# Side-chain swaps in an antibody Fv against a DUF4364 family protein

The binder, an antibody Fv, covered a surface of strands and loops, flanked by helices, on a DUF4364 family protein from the Terrabacteria group. All structures and binding outcomes described here were predicted by computation, and none was measured.

Target sequence: MEQEEIVLCGSSAYTKKFYLNPLFNGLPEGIKEDLNILCVLYTEDIGGTLQLIFDKKGTLNFRTECEDGDFFYDEIGSVLKIKQMQREKTELFESLEMYYRVFFLGEEFTEDKED

Starting design: VH: EVQLVESGGGLVQPGGSLRLSCAASGFTDNPYSTNWVRQAPGKGLEWVGEINYVGSSSTTHYAESVKGRFTISRDDSKNSLYLQMNSLKTEDTAVYYCARVEYTSNFFKNGGAIMGPWGQGTTVTVSS VL: DIVMTQTPLSLSVTPGQPASISCKSSQSLGKYNSFTYLNWVLQKPGQSPQRLIYEVSNRYSGVPDRFSGSGSGTDFTLKISRVEAEDVGVYYCMQILERLTFGQGTKLEIK

Here is the predicted structure of the unmutated complex.
């Protein structure tokens, strides 16, 4: 069976809300708070919508969209803000990818503690 | 659209075992969880456990009242789930339903999750 | 676990009159400005539960518009504007934010 993408979370400037997929409700509260803040700051600065999505390999990707005719949407700012988030929050995103791969894709936890 | 049919209910004595089946017909590409929910005679609905289908893997969770006694497993070739019930008690007497939660890409409309279908139920009676 | 509490547990209504059912959750179902994962199901006599309302207020396909849901946070309401004979059964609120939990049920009868 072909595996679909799974949305982790997202925010919308149009509804002014943050959404967390309940499949991930078991994440630590601090992580859920960080995702909330990250996503809301993006849509407040840029506009449109943002989704963080796990692909088939367990890689976390950013999907941005805007409605037709939304002249408040900052297209150039979108690219820059996402690059900034990826750089500033690398550790968070890598930990989320590991969590997904272990608990949802069945991969072995491989962070070695070598003797 | 997915349809669910439970089977395997019956009469069993305390301490006995029984295996229920939840057969799905139809198809979805979406990840989902299948939940076992039971209803004792004249009582309300009580969650029993779940199995999540995400990627090539699955995880299970159980209500405290059944943990260690009940096991959920799957057979993808038959598009079916099983609830193995061991060490049955009289308080396990109930109609057992399977029901799905689907995790969809229609995220901004339904938050990425929607309640899917319920089966018709199968009756388990645990009595001397 | 999230505890769901319904009131009343039994309701007897004259046909054509309104009915209202309250549901209270032990914690917010809309945390983090998220989708509020509150659902209503109806179990008609002798039948399995059937889906009625998702996300507080949205009707599933085929559900008559006389059914409406409202609420936020921890407090929710299901209303039937004009009760009909086919509406008899037990109504459950439930949440899908985490492990499924259900209210105690409200039995609706026709006087």

Binder residues carry the prefix HC (heavy chain) or LC (light chain), and unprefixed residues belong to the target. Numbering is sequential along each chain and follows no antibody scheme.

In the starting model, HC F107 and HC F108 of CDR-H3 lay across the strands around Y19. HC Y103, HC A113 and LC Y37 covered the adjoining loop at P22 and L23, while CDR-L3 met N25. CDR-L1 bonded to the backbone of F18 and reached the helix bearing E29. Elsewhere, HC P31, HC V54 and HC S57 shared a hydrophobic patch that included I6, F104 and L105. This design served as the first lead.

1. Consider HC V54I + LC Y37R. Relative to the starting design, predicted affinity was sharply lowered. HC V54 in CDR-H2 had rested against I6, L23, Y100 and F104, and LC Y37 in CDR-L1 against P22. The mutant could not be placed reliably, so its contacts were unknown. Crowding by the larger isoleucine or a charge beside the nonpolar proline may have been responsible.

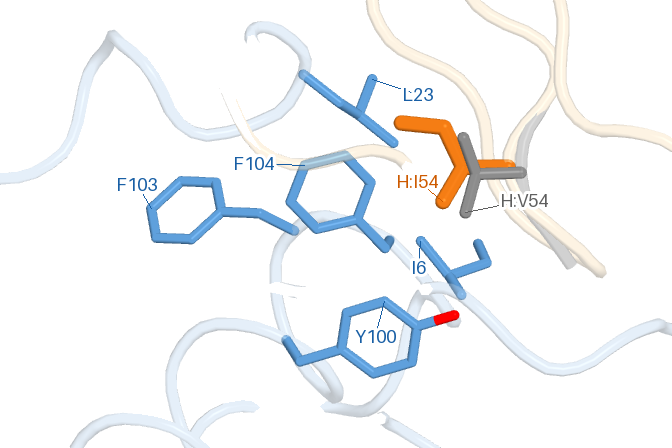
HC V54I laid onto the earlier pose near I6, L23, Y100 and F104, with the old side chain in gray, the new one in orange and target residues in blue. Throughout, dashed lines are the polar contacts of just the one model drawn; some don't hold up in repeat predictions, and the text doesn't count them.

2. The CDR-H2 and CDR-H3 swaps HC Y53V + HC T104P greatly strengthened predicted binding, and this mutant became the current lead. HC position 53 made no consistent contact before or after, and HC P104 only grazed Y19. Nearby, HC Y103 gained P22, HC F107 gained Q51, and the backbone of HC S105 bonded to Q51, although HC V54 lost L23 and Y100. Proline restricts the backbone and may have favored a useful CDR-H3 shape, but neither swap was tested alone.

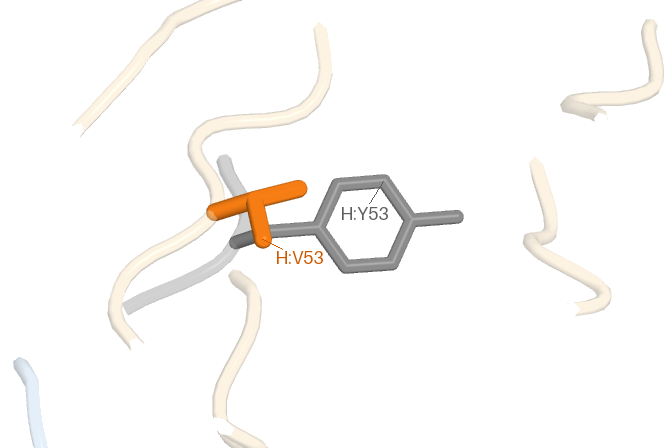
HC Y53V, with no target residue near enough to be drawn.

3. For the binder in complex with the target, HC D29Q + LC F35Y + LC Y37L was predicted to reduce affinity and was set aside. HC Q29 in CDR-H1 gave up faint contacts with M1 and Q3. In CDR-L1, LC Y35 kept Y19 and added P22 and a hydrogen bond to the L20 backbone, while LC L37 still touched P22. However, HC F107 lost G10 and Q51, and HC G112 lost its backbone bond to Y19. The local gains may have been outweighed by disturbance of CDR-H3.

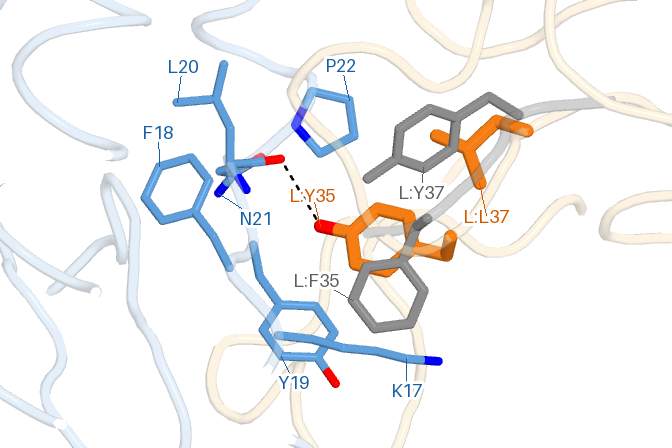
LC F35Y + LC Y37L beside the target stretch from K17 to P22.

4. Consider HC S56D + HC Y103T + HC P104I. Modelled affinity fell far below that of the current lead, and no dependable bound arrangement emerged. HC Y103 had spanned N21, P22 and L23, whereas HC S56 and HC P104 had only brushed E2 and Y19, respectively. Threonine lacks the reach of an aromatic ring, and removing proline may have loosened CDR-H3, though the new charge in CDR-H2 could also have contributed.

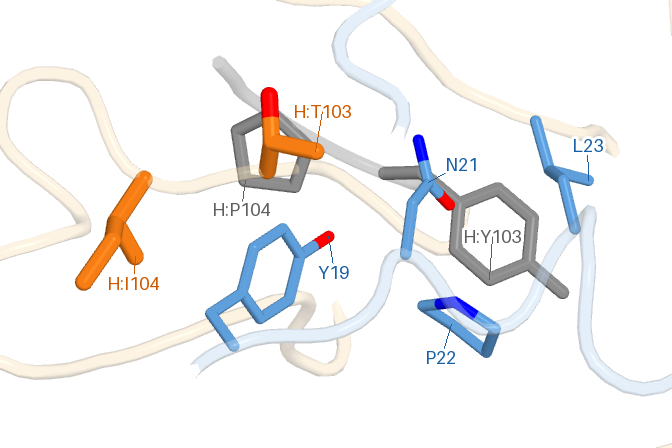
HC Y103T + HC P104I with Y19, N21, P22 and L23.

5. Spread over CDR-H1, CDR-H3 and CDR-L3, HC F27M + HC G112F + LC L97F weakened computed binding. HC M27 lost the contact with target M1. HC F112 exchanged glycine's backbone bond to Y19 for packing against V7, C9 and Y19 through P22, and LC F97 added P22 and a backbone bond to N25. Meanwhile, HC S105 lost its bond to Q51, and CDR-L1 lost some packing on F18 and Y19. The added rings may have gained their contacts at their neighbors' expense.

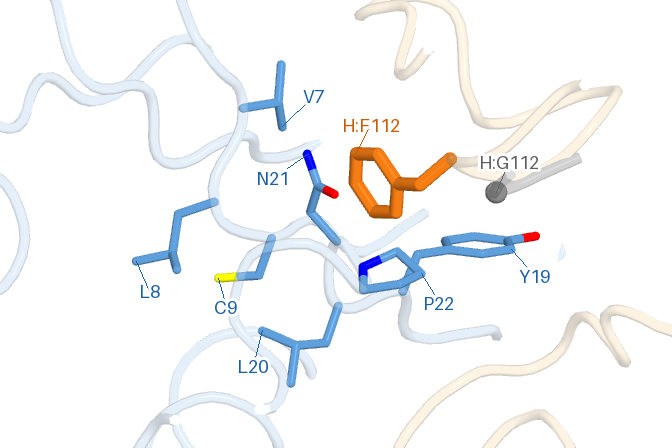
HC G112F among V7, L8, C9 and Y19 through P22.

6. In the modelled complex, HC Y103M + HC S105F + HC F107I was a strongly affinity-reducing change. All three swaps fell in CDR-H3, where HC Y103 had covered N21 through L23, HC S105 had bonded to Q51, and HC F107 had touched V7, G10, Y19 and Q51. Replacing two flat rings while enlarging a serine plausibly spoiled the loop's fit, but the mutant's placement was too uncertain to show how.

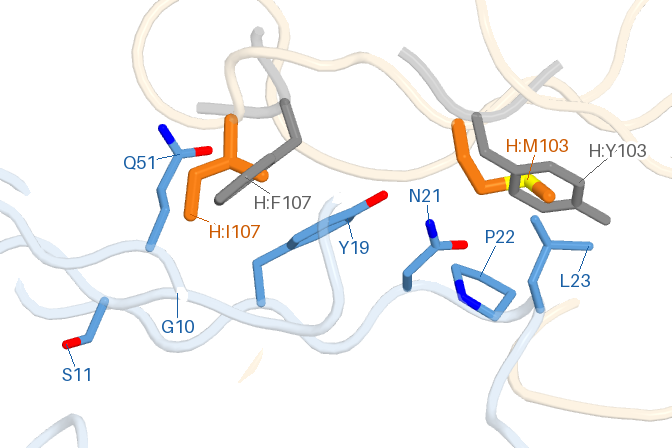
HC F107I + HC Y103M with G10, S11, Y19, N21 through L23 and Q51.

7. Consider HC F107I + LC S34R. Relative to the current lead, expected affinity was lowered. HC I107 kept V7, Y19 and Q51, traded G10 for N21, and formed a backbone bond to Q51 as HC S105 lost its own. LC R34 still lay against K17 and F18 but lacked the serine's hydrogen bonds to the F18 backbone. A small polar residue probably suited that close approach to the strand better, although the two effects were not separated.

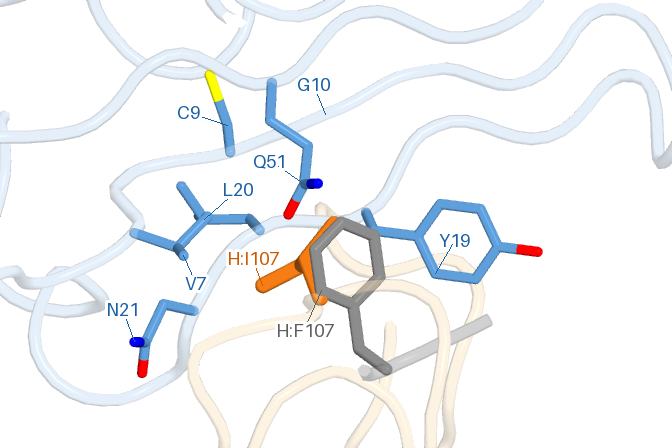
HC F107I with V7, C9, G10, Y19 through N21 and Q51.

8. A single CDR-H3 swap, HC G112I, strengthened predicted binding and was carried forward. The glycine's backbone bond to Y19 disappeared, and the isoleucine made no persistent target contact. Around it, HC P104 gained N21, HC F107 exchanged G10 for C9, and HC N106 replaced HC S105 in bonding to Q51. The benefit therefore appeared indirect, perhaps arising from a change in loop shape.

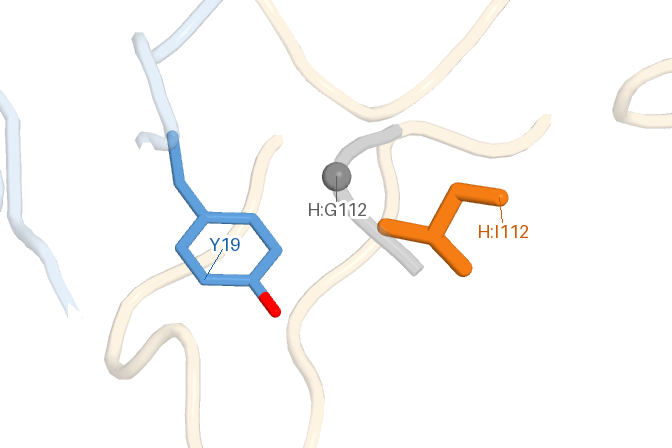
HC G112I beside Y19.

9. For the bound Fv, LC F35V was predicted to be roughly affinity-neutral, and the current lead was retained. Valine preserved the packing on Y19 and added a main-chain hydrogen bond with F18. More distant changes went both ways: HC K109 gained a salt bridge with E65, while CDR-H2 lost packing on I6 and L105. An aromatic ring seemed dispensable at LC position 35 in this background.

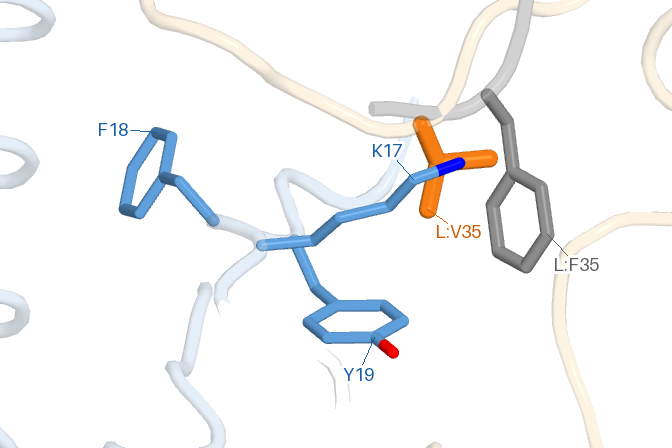
LC F35V with K17, F18 and Y19.

10. Consider HC P31L + HC S57R + HC F108I. Computed affinity was neither clearly raised nor lowered, and the swaps were not kept. HC L31 held Q3 and I6 but lost L23, while HC R57 touched L105 and G106 without the serine's hydrogen bond. HC I108 retained T49 and Q51 but released S11, S12 and Y19. Neighbors may have compensated for the smaller side chain, since HC F107 picked up G10 and S11, and HC I112 reached Y19.

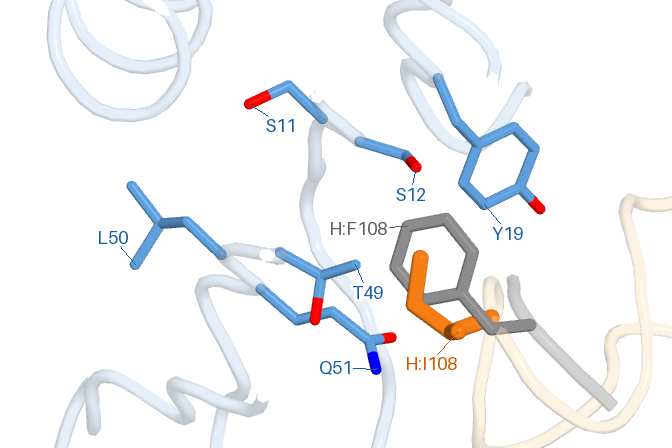
HC F108I with S11, S12, Y19 and T49 through Q51.

11. The CDR-L1 swap LC Y37F, which removed only a hydroxyl, weakened modelled binding. Both rings lay against P22, and the only other change was added packing of LC Y32 on E29, so the contacts did not explain the loss. The hydroxyl may have supported the binder's own structure. The result agreed with mutants 1 and 3, which also replaced this tyrosine.

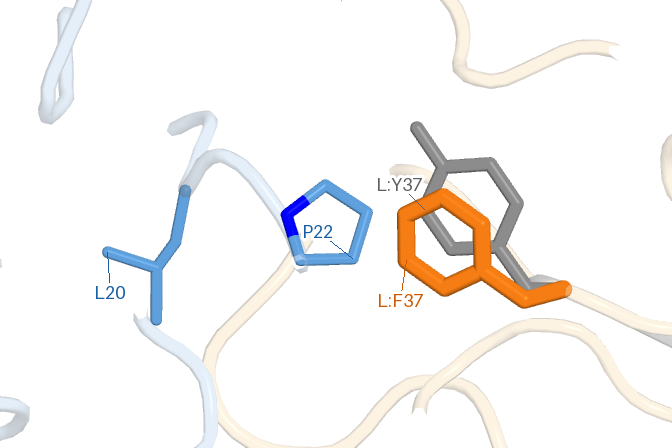
LC Y37F beside L20 and P22.

12. For the binder on its target, HC F107P + HC I112G + LC L97E was predicted to enhance affinity, and it became the current lead. HC P107 kept only V7 and Y19 from the phenylalanine's broad footprint. The restored HC G112 again bonded to Y19, and LC E97 replaced packing on N25 with a backbone hydrogen bond. HC Y103 gained N21 and LC Y32 bonded to E29, while HC F108 gained G10 and left T49 and Q51. A second proline may have set CDR-H3 in a shape that suited glycine, despite the result of mutant 8, but no swap could be credited alone.

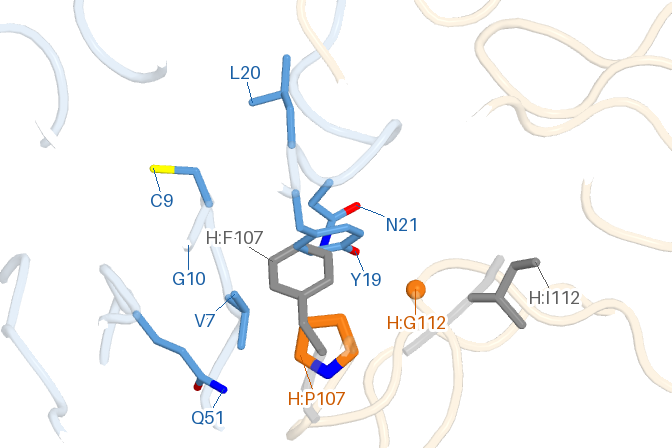
HC F107P + HC I112G with V7, C9, G10, Y19 through N21 and Q51.

13. Consider HC S58L + HC G112F + LC N33L. Predicted affinity dropped far below that of the current lead, and the binder shifted on the target. HC L58 lost a marginal contact with F104, and HC F112 again traded the backbone bond for packing along Y19 through P22. LC L33 still touched L20 but lost Y19 and the hydrogen bond to the L20 backbone, which a leucine side chain cannot make. LC F35 also left K17 and F18. As in mutant 5, the ring at HC position 112 may have displaced CDR-L1, here with a polar anchor removed as well.

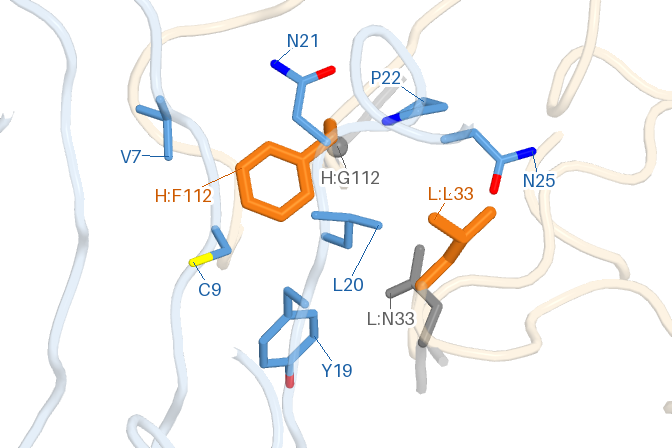
LC N33L + HC G112F with V7, C9, Y19 through P22 and N25.

14. In CDR-L3, LC E97T left expected binding about as it was and was not adopted. Glutamate had bonded to N25 through its backbone, whereas threonine only skimmed P22 and N25. Other contacts were exchanged, with HC S105 gaining a bond to R63 and LC N33 losing its bond to L20. The negative charge thus appeared unnecessary.

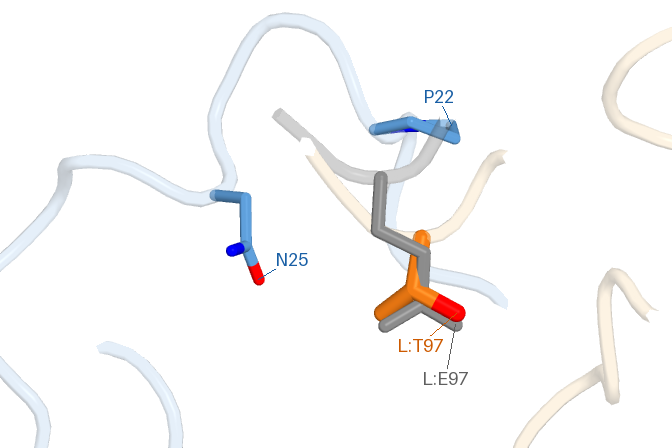
LC E97T beside P22 and N25.

The best design overall was mutant 12, which carried HC Y53V + HC T104P + HC F107P + LC L97E and was predicted to bind far better than the starting design.

Final design: VH: EVQLVESGGGLVQPGGSLRLSCAASGFTDNPYSTNWVRQAPGKGLEWVGEINVVGSSSTTHYAESVKGRFTISRDDSKNSLYLQMNSLKTEDTAVYYCARVEYPSNPFKNGGAIMGPWGQGTTVTVSS VL: DIVMTQTPLSLSVTPGQPASISCKSSQSLGKYNSFTYLNWVLQKPGQSPQRLIYEVSNRYSGVPDRFSGSGSGTDFTLKISRVEAEDVGVYYCMQIEERLTFGQGTKLEIK

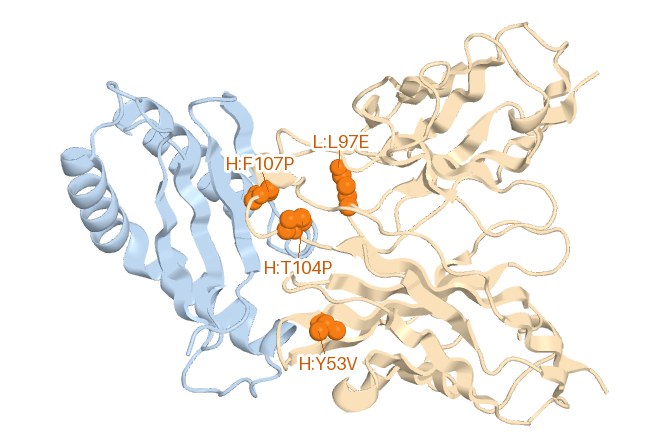
The whole final complex, with the target in pale blue, the binder in pale orange and side chains that differ from the start as orange spheres.

Taken together, the predictions favored a binder that held the target stretch from K17 to L23 with both CDR-H3 and CDR-L1. The clearest side-chain preference was tyrosine at LC position 37, against P22. Combined swaps also suggested keeping aromatic HC Y103 over N21 through L23, and small polar LC N33 and LC S34 beside the backbones of L20 and F18. Prolines at HC positions 104 and 107 each accompanied a predicted gain, suggesting that loop shape mattered more than the breadth of contact. HC position 112 suited glycine or isoleucine, depending on the background.

LC position 35 tolerated valine, LC position 97 tolerated threonine, and HC position 108 accepted isoleucine in one combination. The predictions disfavored replacing LC Y37 and, with less certainty about the individual swaps, placing phenylalanine at HC position 112, removing the ring of HC Y103, or exchanging the small polar residues of CDR-L1 for long or nonpolar ones.